# Substitutions in a minibinder against a Bacteroidota glyoxalase superfamily protein

The target is a Glyoxalase/Bleomycin resistance protein/Dioxygenase superfamily protein from Bacteroidota.

Target sequence: MEKTFIDPMFAGFYQIGFVTSDMDRSISFFEKTMGVPKFLKLEKPEIRNQTLYGESLDIDVNLAFGQMGNTNIEIIEPIRGHSTYDEFLKKYEWMGIHHMAVKVFDYDATMKRLTDQGLKIAQAGEVGDSTKFTYLDTVKEYGHYLEVLYFDLGYEKIFDQIKRGDF

Starting binder sequence: SIAEQFAKMSSREDMERFLEEFKGMSEADQREAANLLAMDGVRLLPNLSDDLLRELRRRVAEIMR

Here is the predicted structure of the unmutated complex.
Amino acid sequence: MEKTFIDPMFAGFYQIGFVTSDMDRSISFFEKTMGVPKFLKLEKPEIRNQTLYGESLDIDVNLAFGQMGNTNIEIIEPIRGHSTYDEFLKKYEWMGIHHMAVKVFDYDATMKRLTDQGLKIAQAGEVGDSTKFTYLDTVKEYGHYLEVLYFDLGYEKIFDQIKRGDF
Amino acid sequence: SIAEQFAKMSSREDMERFLEEFKGMSEADQREAANLLAMDGVRLLPNLSDDLLRELRRRVAEIMR
Repeated sequence: MEKTFIDPMFAGFYQIGFVTSDMDRSISFFEKTMGVPKFLKLEKPEIRNQTLYGESLDIDVNLAFGQMGNTNIEIIEPIRGHSTYDEFLKKYEWMGIHHMAVKVFDYDATMKRLTDQGLKIAQAGEVGDSTKFTYLDTVKEYGHYLEVLYFDLGYEKIFDQIKRGDF
Repeated sequence: SIAEQFAKMSSREDMERFLEEFKGMSEADQREAANLLAMDGVRLLPNLSDDLLRELRRRVAEIMR
């Protein structure tokens, strides 16, 4: 029997992810309106084993990460290919929320629990050594994707640097 | 405090001692410790090796199942 708080890693949302048609405009807007002092930008980072509804996915995106209080901000600029990113961007004039992420200790156990409840995987992939992410198909329920995010320690150290502004 | 125990933790012996104490904590205190470990473990445990930090997180999650 699962406890009411079924996973101690669910401390709340770790990250809010945005899609944008204009990365520089988005960064400037966050700096001005939310006081996020700077973003770490990644141009077309390698994402391995990426899927869209179970099918192999080949896309390019630019990313930016910043910190707003205790919340990580991810900005995603679709560059090439089709995925949940460019499809969701169509809902907005130039930028809007794509996902809300929970950070987990045990990716496989969390994914099994959520898929056993009937949630489907919209998009998933891997970065770095063993960092993994999944966007669950939750737009009808939550208006946005729920992301399950697992950091390897290398990525966790990078995101601690982002949190502290030490980059 | 939990943060002070984390800051001092540097060895497997320290980790095992914490895990025994953790088993006896209230549910509220266990959640607080697990949340700190999940959200800020790298910052809060600067003296624990990467391998031990991975093991600590796994052991905490296992205890709380």

All structures and binding outcomes here are computed predictions, not measurements.

## Around the binder's third helix

With the starting design as the reference, does predicted binding rise after changing binder alanine 38 to phenylalanine?

Result: Yes, it rises. Ala38, in the third helix, touches target Met9 and Phe105 and makes a backbone hydrogen bond to Lys103. Phe38 keeps only the Phe105 contact, but its larger nonpolar surface probably covers that ring better. This variant becomes the reference, the design on which further substitutions are made.

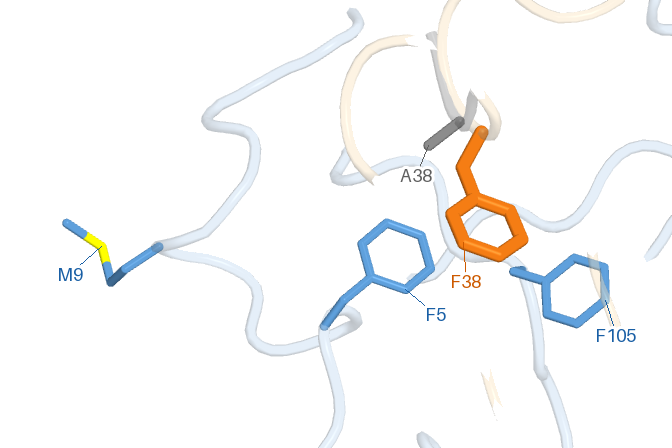
Alanine 38 to phenylalanine near target Met9 and Phe105, with the old side chain gray, the new one orange and target residues blue. Dashes in these pictures mark polar contacts in a single prediction; the text counts only contacts that most of the models share.

Would changing binder phenylalanine 38 to methionine give a stronger or a weaker candidate?

Result: Neither; the two are predicted to be about equivalent. Met38 also lies against target Phe105, which suggests that a flexible nonpolar chain can stand in for the ring. The reference keeps Phe38.

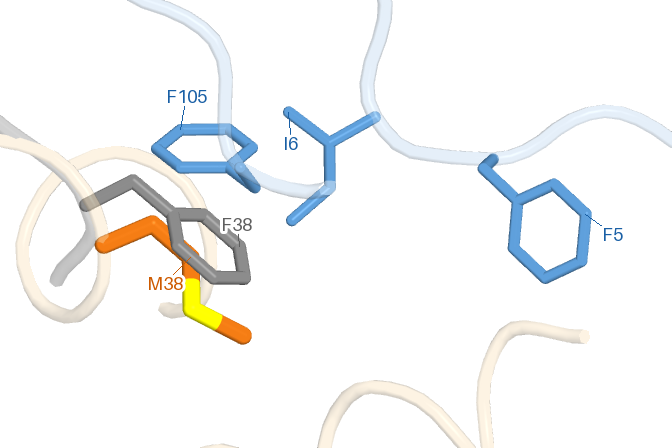
Phenylalanine 38 to methionine, with target Phe5, Ile6 and Phe105.

Is modelled binding tighter or looser after changing binder asparagine 35 to histidine and arginine 43 to serine?

Result: Tighter. Asn35 only grazes target Ala11, whereas His35 hydrogen-bonds to the backbone of Met9. Position 43 brushes target Asp160 with either side chain. Binder Arg31 also gains contact with target Met9, and Phe38 with target Phe10. The new hydrogen bond is a plausible contributor, though neither substitution is tested alone. Both enter the reference.

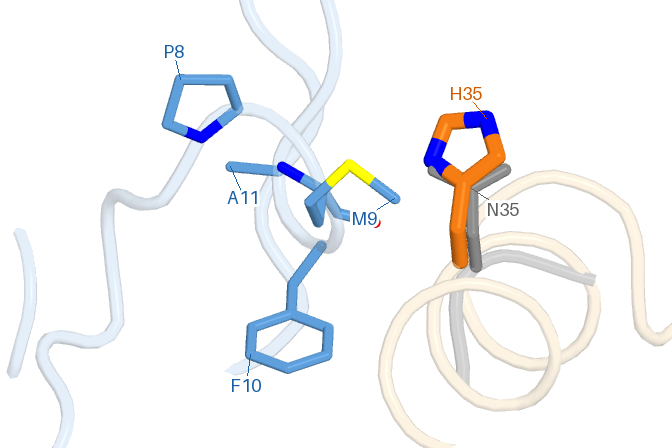
Asparagine 35 to histidine, with target Pro8, Met9, Phe10 and Ala11.

Does predicted binding rise after changing binder arginine 31 to tyrosine and arginine 57 to glutamate?

Result: No, it falls. The binder shifts, position 31 trades target Met9 for Phe10, and binder Met64 reaches target Ile6. In the fourth helix, Arg57 forms a salt bridge with target Glu156, despite lying near the positive Lys103. Glu57 touches Phe105 but puts a negative charge beside Glu156. That repulsion may outweigh the new packing, although Tyr31 could share the blame. Neither substitution is kept.

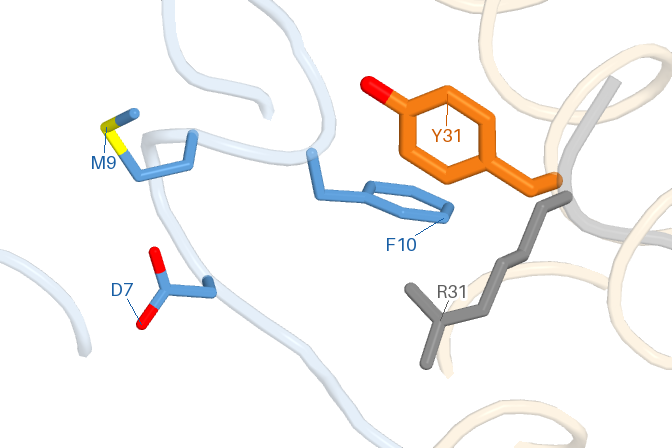
Arginine 31 to tyrosine, with target Asp7, Met9 and Phe10.

Would changing binder phenylalanine 38 to tyrosine make a stronger or a weaker candidate?

Result: Weaker, by prediction. Tyr38 still meets target Phe105 and makes a backbone hydrogen bond to Lys103, but it loses Phe10, and binder Arg31 leaves target Met9. The added hydroxyl may be awkward in these nonpolar surroundings. Phe38 stays.

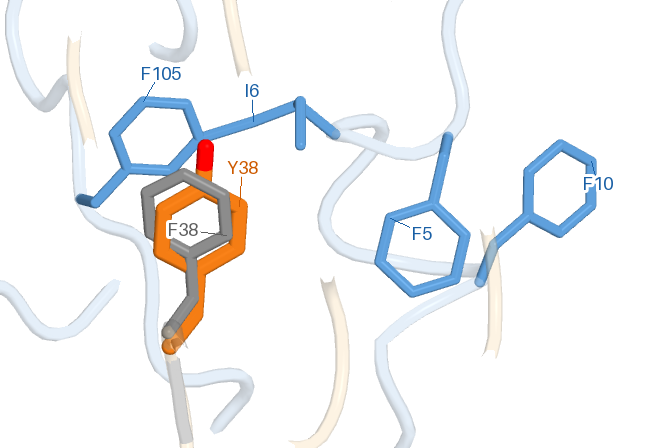
Phenylalanine 38 to tyrosine, with target Phe10 and Phe105.

Tighter or looser predicted binding after changing binder arginine 31 to tryptophan and histidine 35 to methionine?

Result: Far looser. In the reference, Arg31 rests on target Met9 and His35 hydrogen-bonds to that residue's backbone. The variant has no reliably predicted placement, so its contacts cannot be read. Methionine cannot replace histidine's polar ring, and tryptophan may be too bulky, but their effects cannot be separated. Both are discarded.

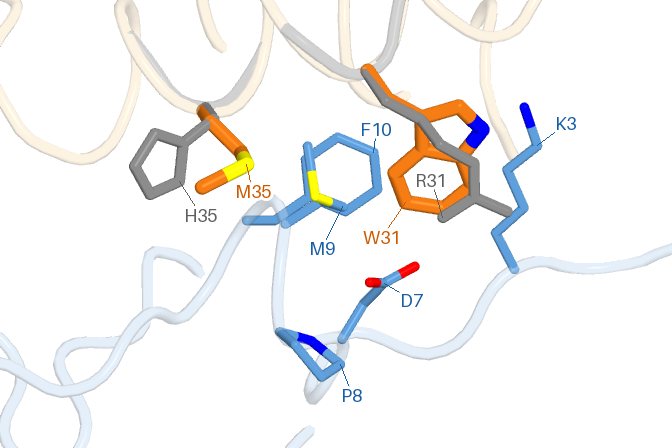
Arginine 31 to tryptophan and histidine 35 to methionine, laid onto the reference pose near target Pro8, Met9 and Phe10.

## Packing against the target's helix, loops and strands

Does computed binding rise after changing binder aspartate 50 to glutamate and alanine 61 to isoleucine?

Result: No, it falls. Both positions are in the fourth helix. Glu50 preserves the contact with target Leu153 and the salt bridge to Lys157. Ile61, though larger than alanine, only skims target Phe105 where Ala61 sits against it, and binder Val42 loses target Asp160. A branched side chain may fit poorly at 61, but the pair leaves that unproven. The reference is unchanged.

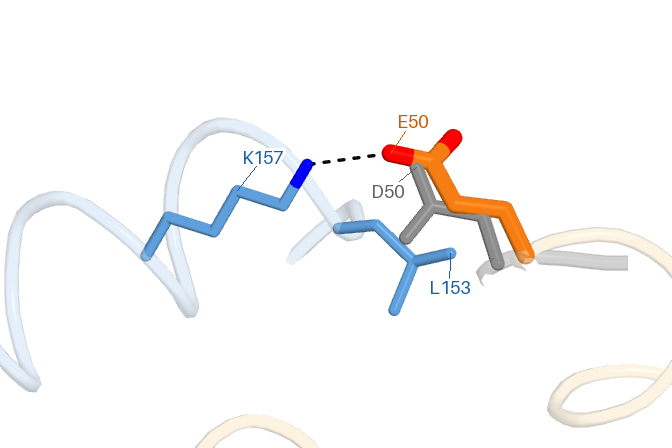
Aspartate 50 to glutamate, with target Leu153 and Lys157.

Is the variant with binder phenylalanine 38 changed to isoleucine a stronger or a weaker candidate?

Result: It is predicted to be weaker. Ile38 gives up target Phe10 and lies against Lys103, Val104 and Phe105, with a backbone hydrogen bond to Lys103. The binder moves, bringing its Leu37 onto Phe105 while its Met39 loses both packing and a backbone hydrogen bond with Lys103. Isoleucine branches next to the backbone, unlike phenylalanine or methionine, and that shape may unsettle its neighbors. Phe38 is retained.

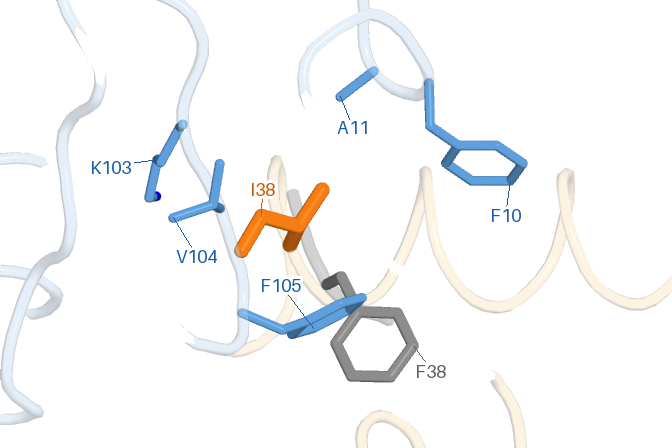
Phenylalanine 38 to isoleucine, with target Phe10, Lys103, Val104 and Phe105.

Is binding expected to be tighter or looser after changing binder leucine 53 to tyrosine?

Result: Tighter. Leu53, in the fourth helix, hardly reaches Leu153 on the target's helix, and the longer ring of Tyr53 seems to close the gap. The binder also resettles. Its Arg31 and His35 hydrogen-bond to the backbones of target Pro8 and Ala11, respectively, and its Ala34 meets target Phe105. In exchange, Arg31 leaves target Met9, Phe38 leaves target Phe10, and Met39 loses its backbone hydrogen bond to target Lys103. The gain may therefore reflect the whole new arrangement. Tyr53 joins the reference.

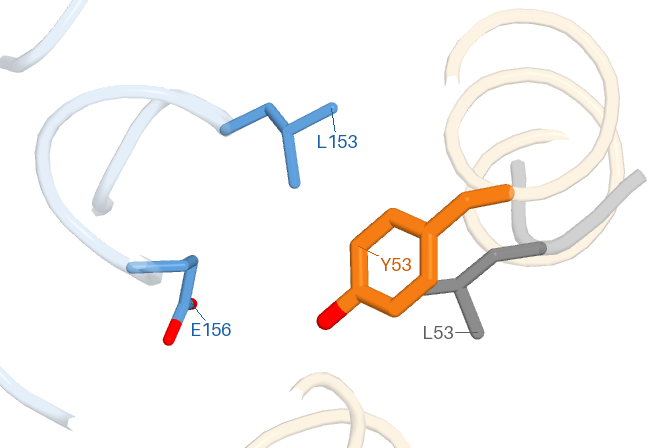
Leucine 53 to tyrosine, with target Leu153 and Glu156.

Does predicted binding rise after changing binder arginine 54 to phenylalanine and alanine 61 to leucine?

Result: No, it falls sharply. Position 54 still touches target Leu153 and position 61 still touches Phe105, but the binder is displaced. Its Arg57 gains Phe105, while Ala34 loses that ring and Arg31 and His35 lose their hydrogen bonds to the target backbone. Added bulk at either site may lever the third helix out of position. Neither substitution is carried forward.

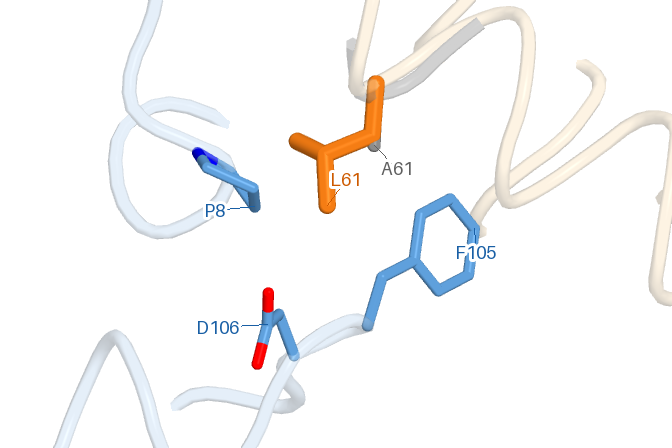
Alanine 61 to leucine, with the old binder laid onto the new pose near target Pro8, Phe105 and Asp106.

Would changing binder methionine 39 to phenylalanine yield a stronger or a weaker candidate?

Result: Much weaker, the prediction says. Met39 reaches from the third helix across the target's strands, touching Ala11, Gly12, Tyr14 and Lys103. Phe39 keeps only Gly12 and Lys103, and binder Arg57 loses a hydrogen bond to target Tyr150. A rigid ring apparently cannot follow this surface as the flexible methionine does. Met39 remains.

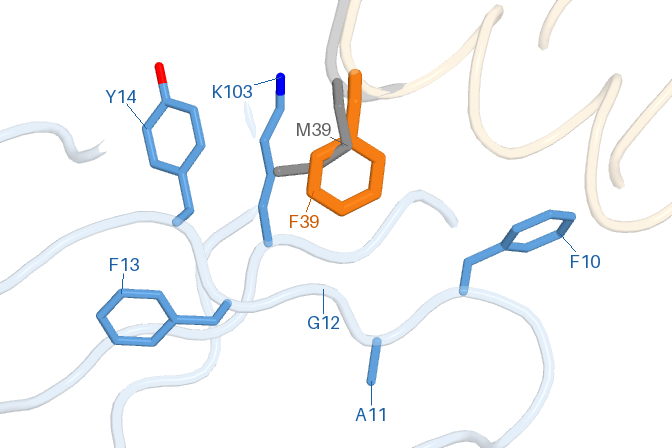
Methionine 39 to phenylalanine, with target Ala11, Gly12, Tyr14 and Lys103.

## Along the binder's fourth helix and nearby positions

Tighter or looser modelled binding after changing binder aspartate 50 to glutamate and arginine 54 to valine?

Result: Neither, really. Both positions stay against target Leu153, and Glu50 maintains the salt bridge to Lys157, so the local chemistry is largely preserved. Elsewhere, binder Arg31 loses its hydrogen bond to target Pro8, and Val42 loses target Lys157. The substitutions could each be neutral or could offset one another. The reference stays as it is.

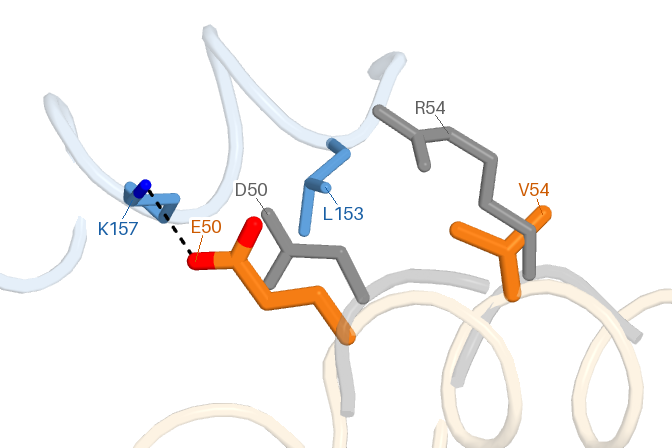
Aspartate 50 to glutamate and arginine 54 to valine, with target Leu153 and Lys157.

Does computed binding rise after changing binder arginine 54 to histidine?

Result: No, it falls. Arg54 lies against target Leu153, presumably through the nonpolar part of its chain, while His54 makes no lasting contact with the target. Its polar ring seems a poor partner for leucine. The substitution is dropped.

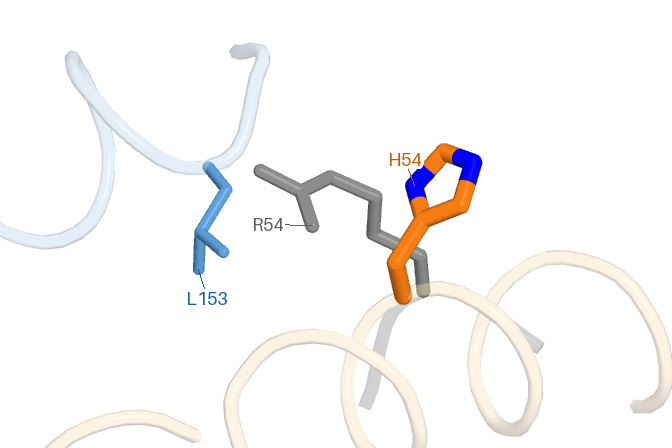
Arginine 54 to histidine, with target Leu153.

Would changing binder arginine 57 to valine produce a stronger or a weaker candidate?

Result: Far weaker, by prediction. Arg57 lies along target Glu156, forms a salt bridge with it, and hydrogen-bonds to Tyr150 and the backbone of Phe151. Short, uncharged Val57 replaces none of this. Binder Ala34 and Met64 also lose target Phe105, and Arg31 loses its bond to target Pro8, suggesting that Arg57 steadies the wider interface. The reference keeps it.

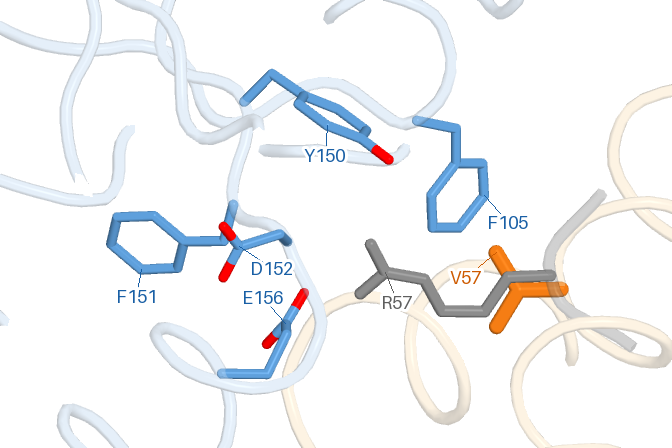
Arginine 57 to valine, with target Tyr150, Phe151 and Glu156.

Is predicted binding tighter or looser after changing binder methionine 64 to alanine?

Result: Looser. Met64, near the end of the fourth helix, rests on target Phe105. Ala64 makes only glancing contact with Phe5, Ile6 and Phe105, probably because a methyl group is too short to cover the ring. Met64 stays.

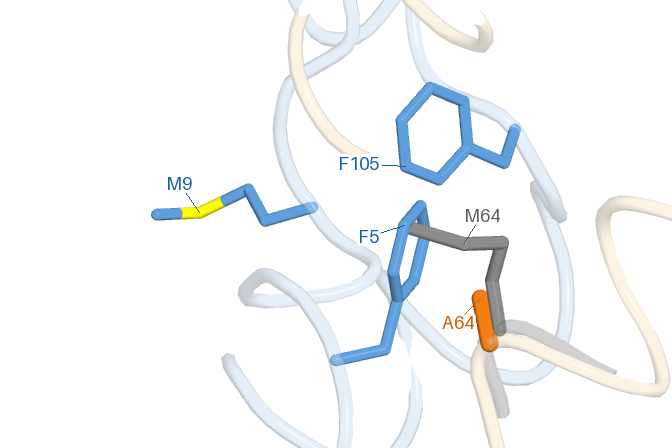
Methionine 64 to alanine, with target Phe5, Met9 and Phe105.

Does predicted binding rise after changing binder glutamine 30 to arginine and arginine 54 to valine?

Result: Yes, it rises. Position 30, in the third helix, has no persistent target contact with either side chain. Val54 touches target Leu153, as Arg54 does, and binder Arg57 loses its hydrogen bond to target Tyr150. These contacts do not explain the gain. Valine is a reasonable partner for leucine, but it brings no net benefit when paired with Glu50, so neither substitution can be credited alone. Both enter the reference.

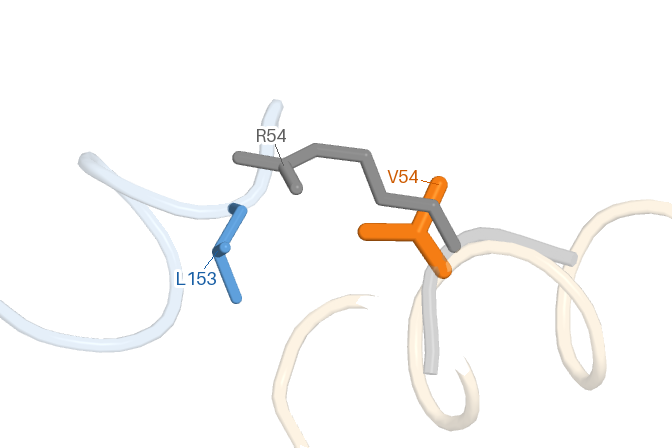
Arginine 54 to valine, with target Leu153.

Would changing binder valine 42 to methionine and arginine 57 to alanine give a stronger or a weaker candidate?

Result: A much weaker one is predicted. In the reference, Val42 nestles against Glu156, Lys157 and Asp160 on the target's helix, and Arg57 holds target Glu156 and the Phe151 backbone. The variant settles into no dependable position. Given the outcome with Val57, losing the arginine is a likely cause, and the effect of Met42 remains unknown. Neither is kept.

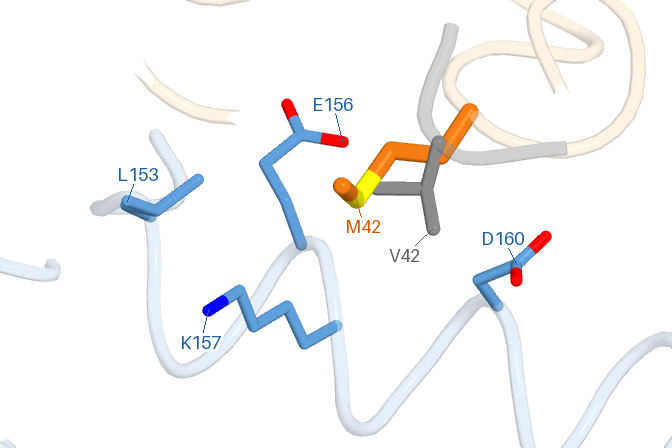
Valine 42 to methionine, with target Glu156, Lys157 and Asp160.

Tighter or looser computed binding after changing binder alanine 61 to asparagine?

Result: Much looser. Ala61 sits against target Phe105, whereas Asn61 finds no stable partner, and binder Met64 loses Phe105 too. A larger, polar group seems ill suited to this spot. Together with the paired isoleucine and leucine variants, this suggests that there is little spare room. Ala61 is retained.

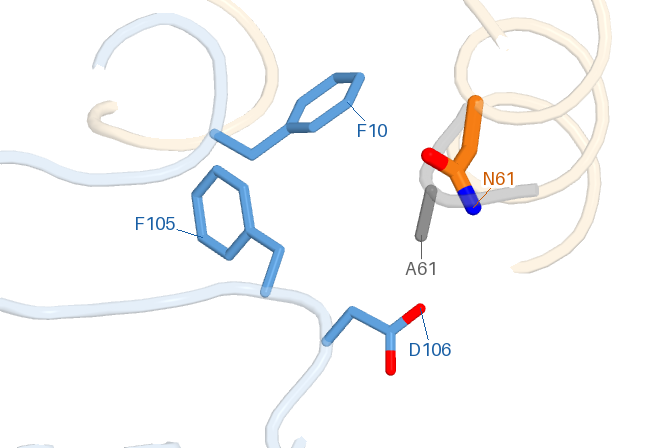
Alanine 61 to asparagine, with target Phe10, Phe105 and Asp106.

## What this target wants from a binder

The best design overall is the variant that adds Arg30 and Val54 to the earlier His35, Phe38, Ser43 and Tyr53. It is predicted to bind far better than the starting design, with a confidently modelled interface.

Final binder sequence: SIAEQFAKMSSREDMERFLEEFKGMSEADRREAAHLLFMDGVSLLPNLSDDLYVELRRRVAEIMR

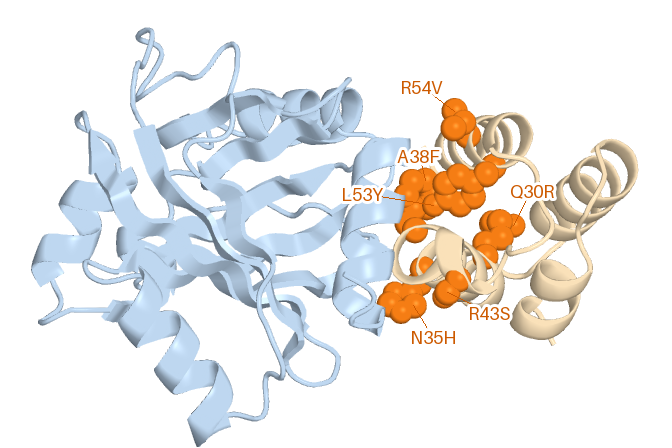
The final complex, with the target pale blue, the binder pale orange and the side chains that differ from the start as orange spheres.

The predictions favor nonpolar cover for target Phe105, supplied by binder Ala34, Phe38, Ala61 and Met64. Position 38 suits phenylalanine or methionine, 61 does best with small alanine, and 64 benefits from methionine's reach. Along the target's strands, they favor flexible Met39, with His35 providing a hydrogen bond to the Ala11 backbone.

At the target's helix, they favor Tyr53 against Leu153, with valine or arginine beside it at 54. Above all, they favor the long, positive Arg57, which pairs with target Glu156 and bonds to the Phe151 backbone. Binder Val42 adds packing on this helix, and binder Asp40, Asp50 and Arg65 form salt bridges with target Lys163, Lys157 and Asp106, respectively, though none of these residues is tested alone.

The predictions disfavor tyrosine or isoleucine at 38, phenylalanine at 39, histidine at 54, asparagine at 61 and alanine at 64. Paired substitutions also caution against large rings at 31 or 54 and extra bulk at 61. Every variant that gives up Arg57 is predicted to bind more weakly.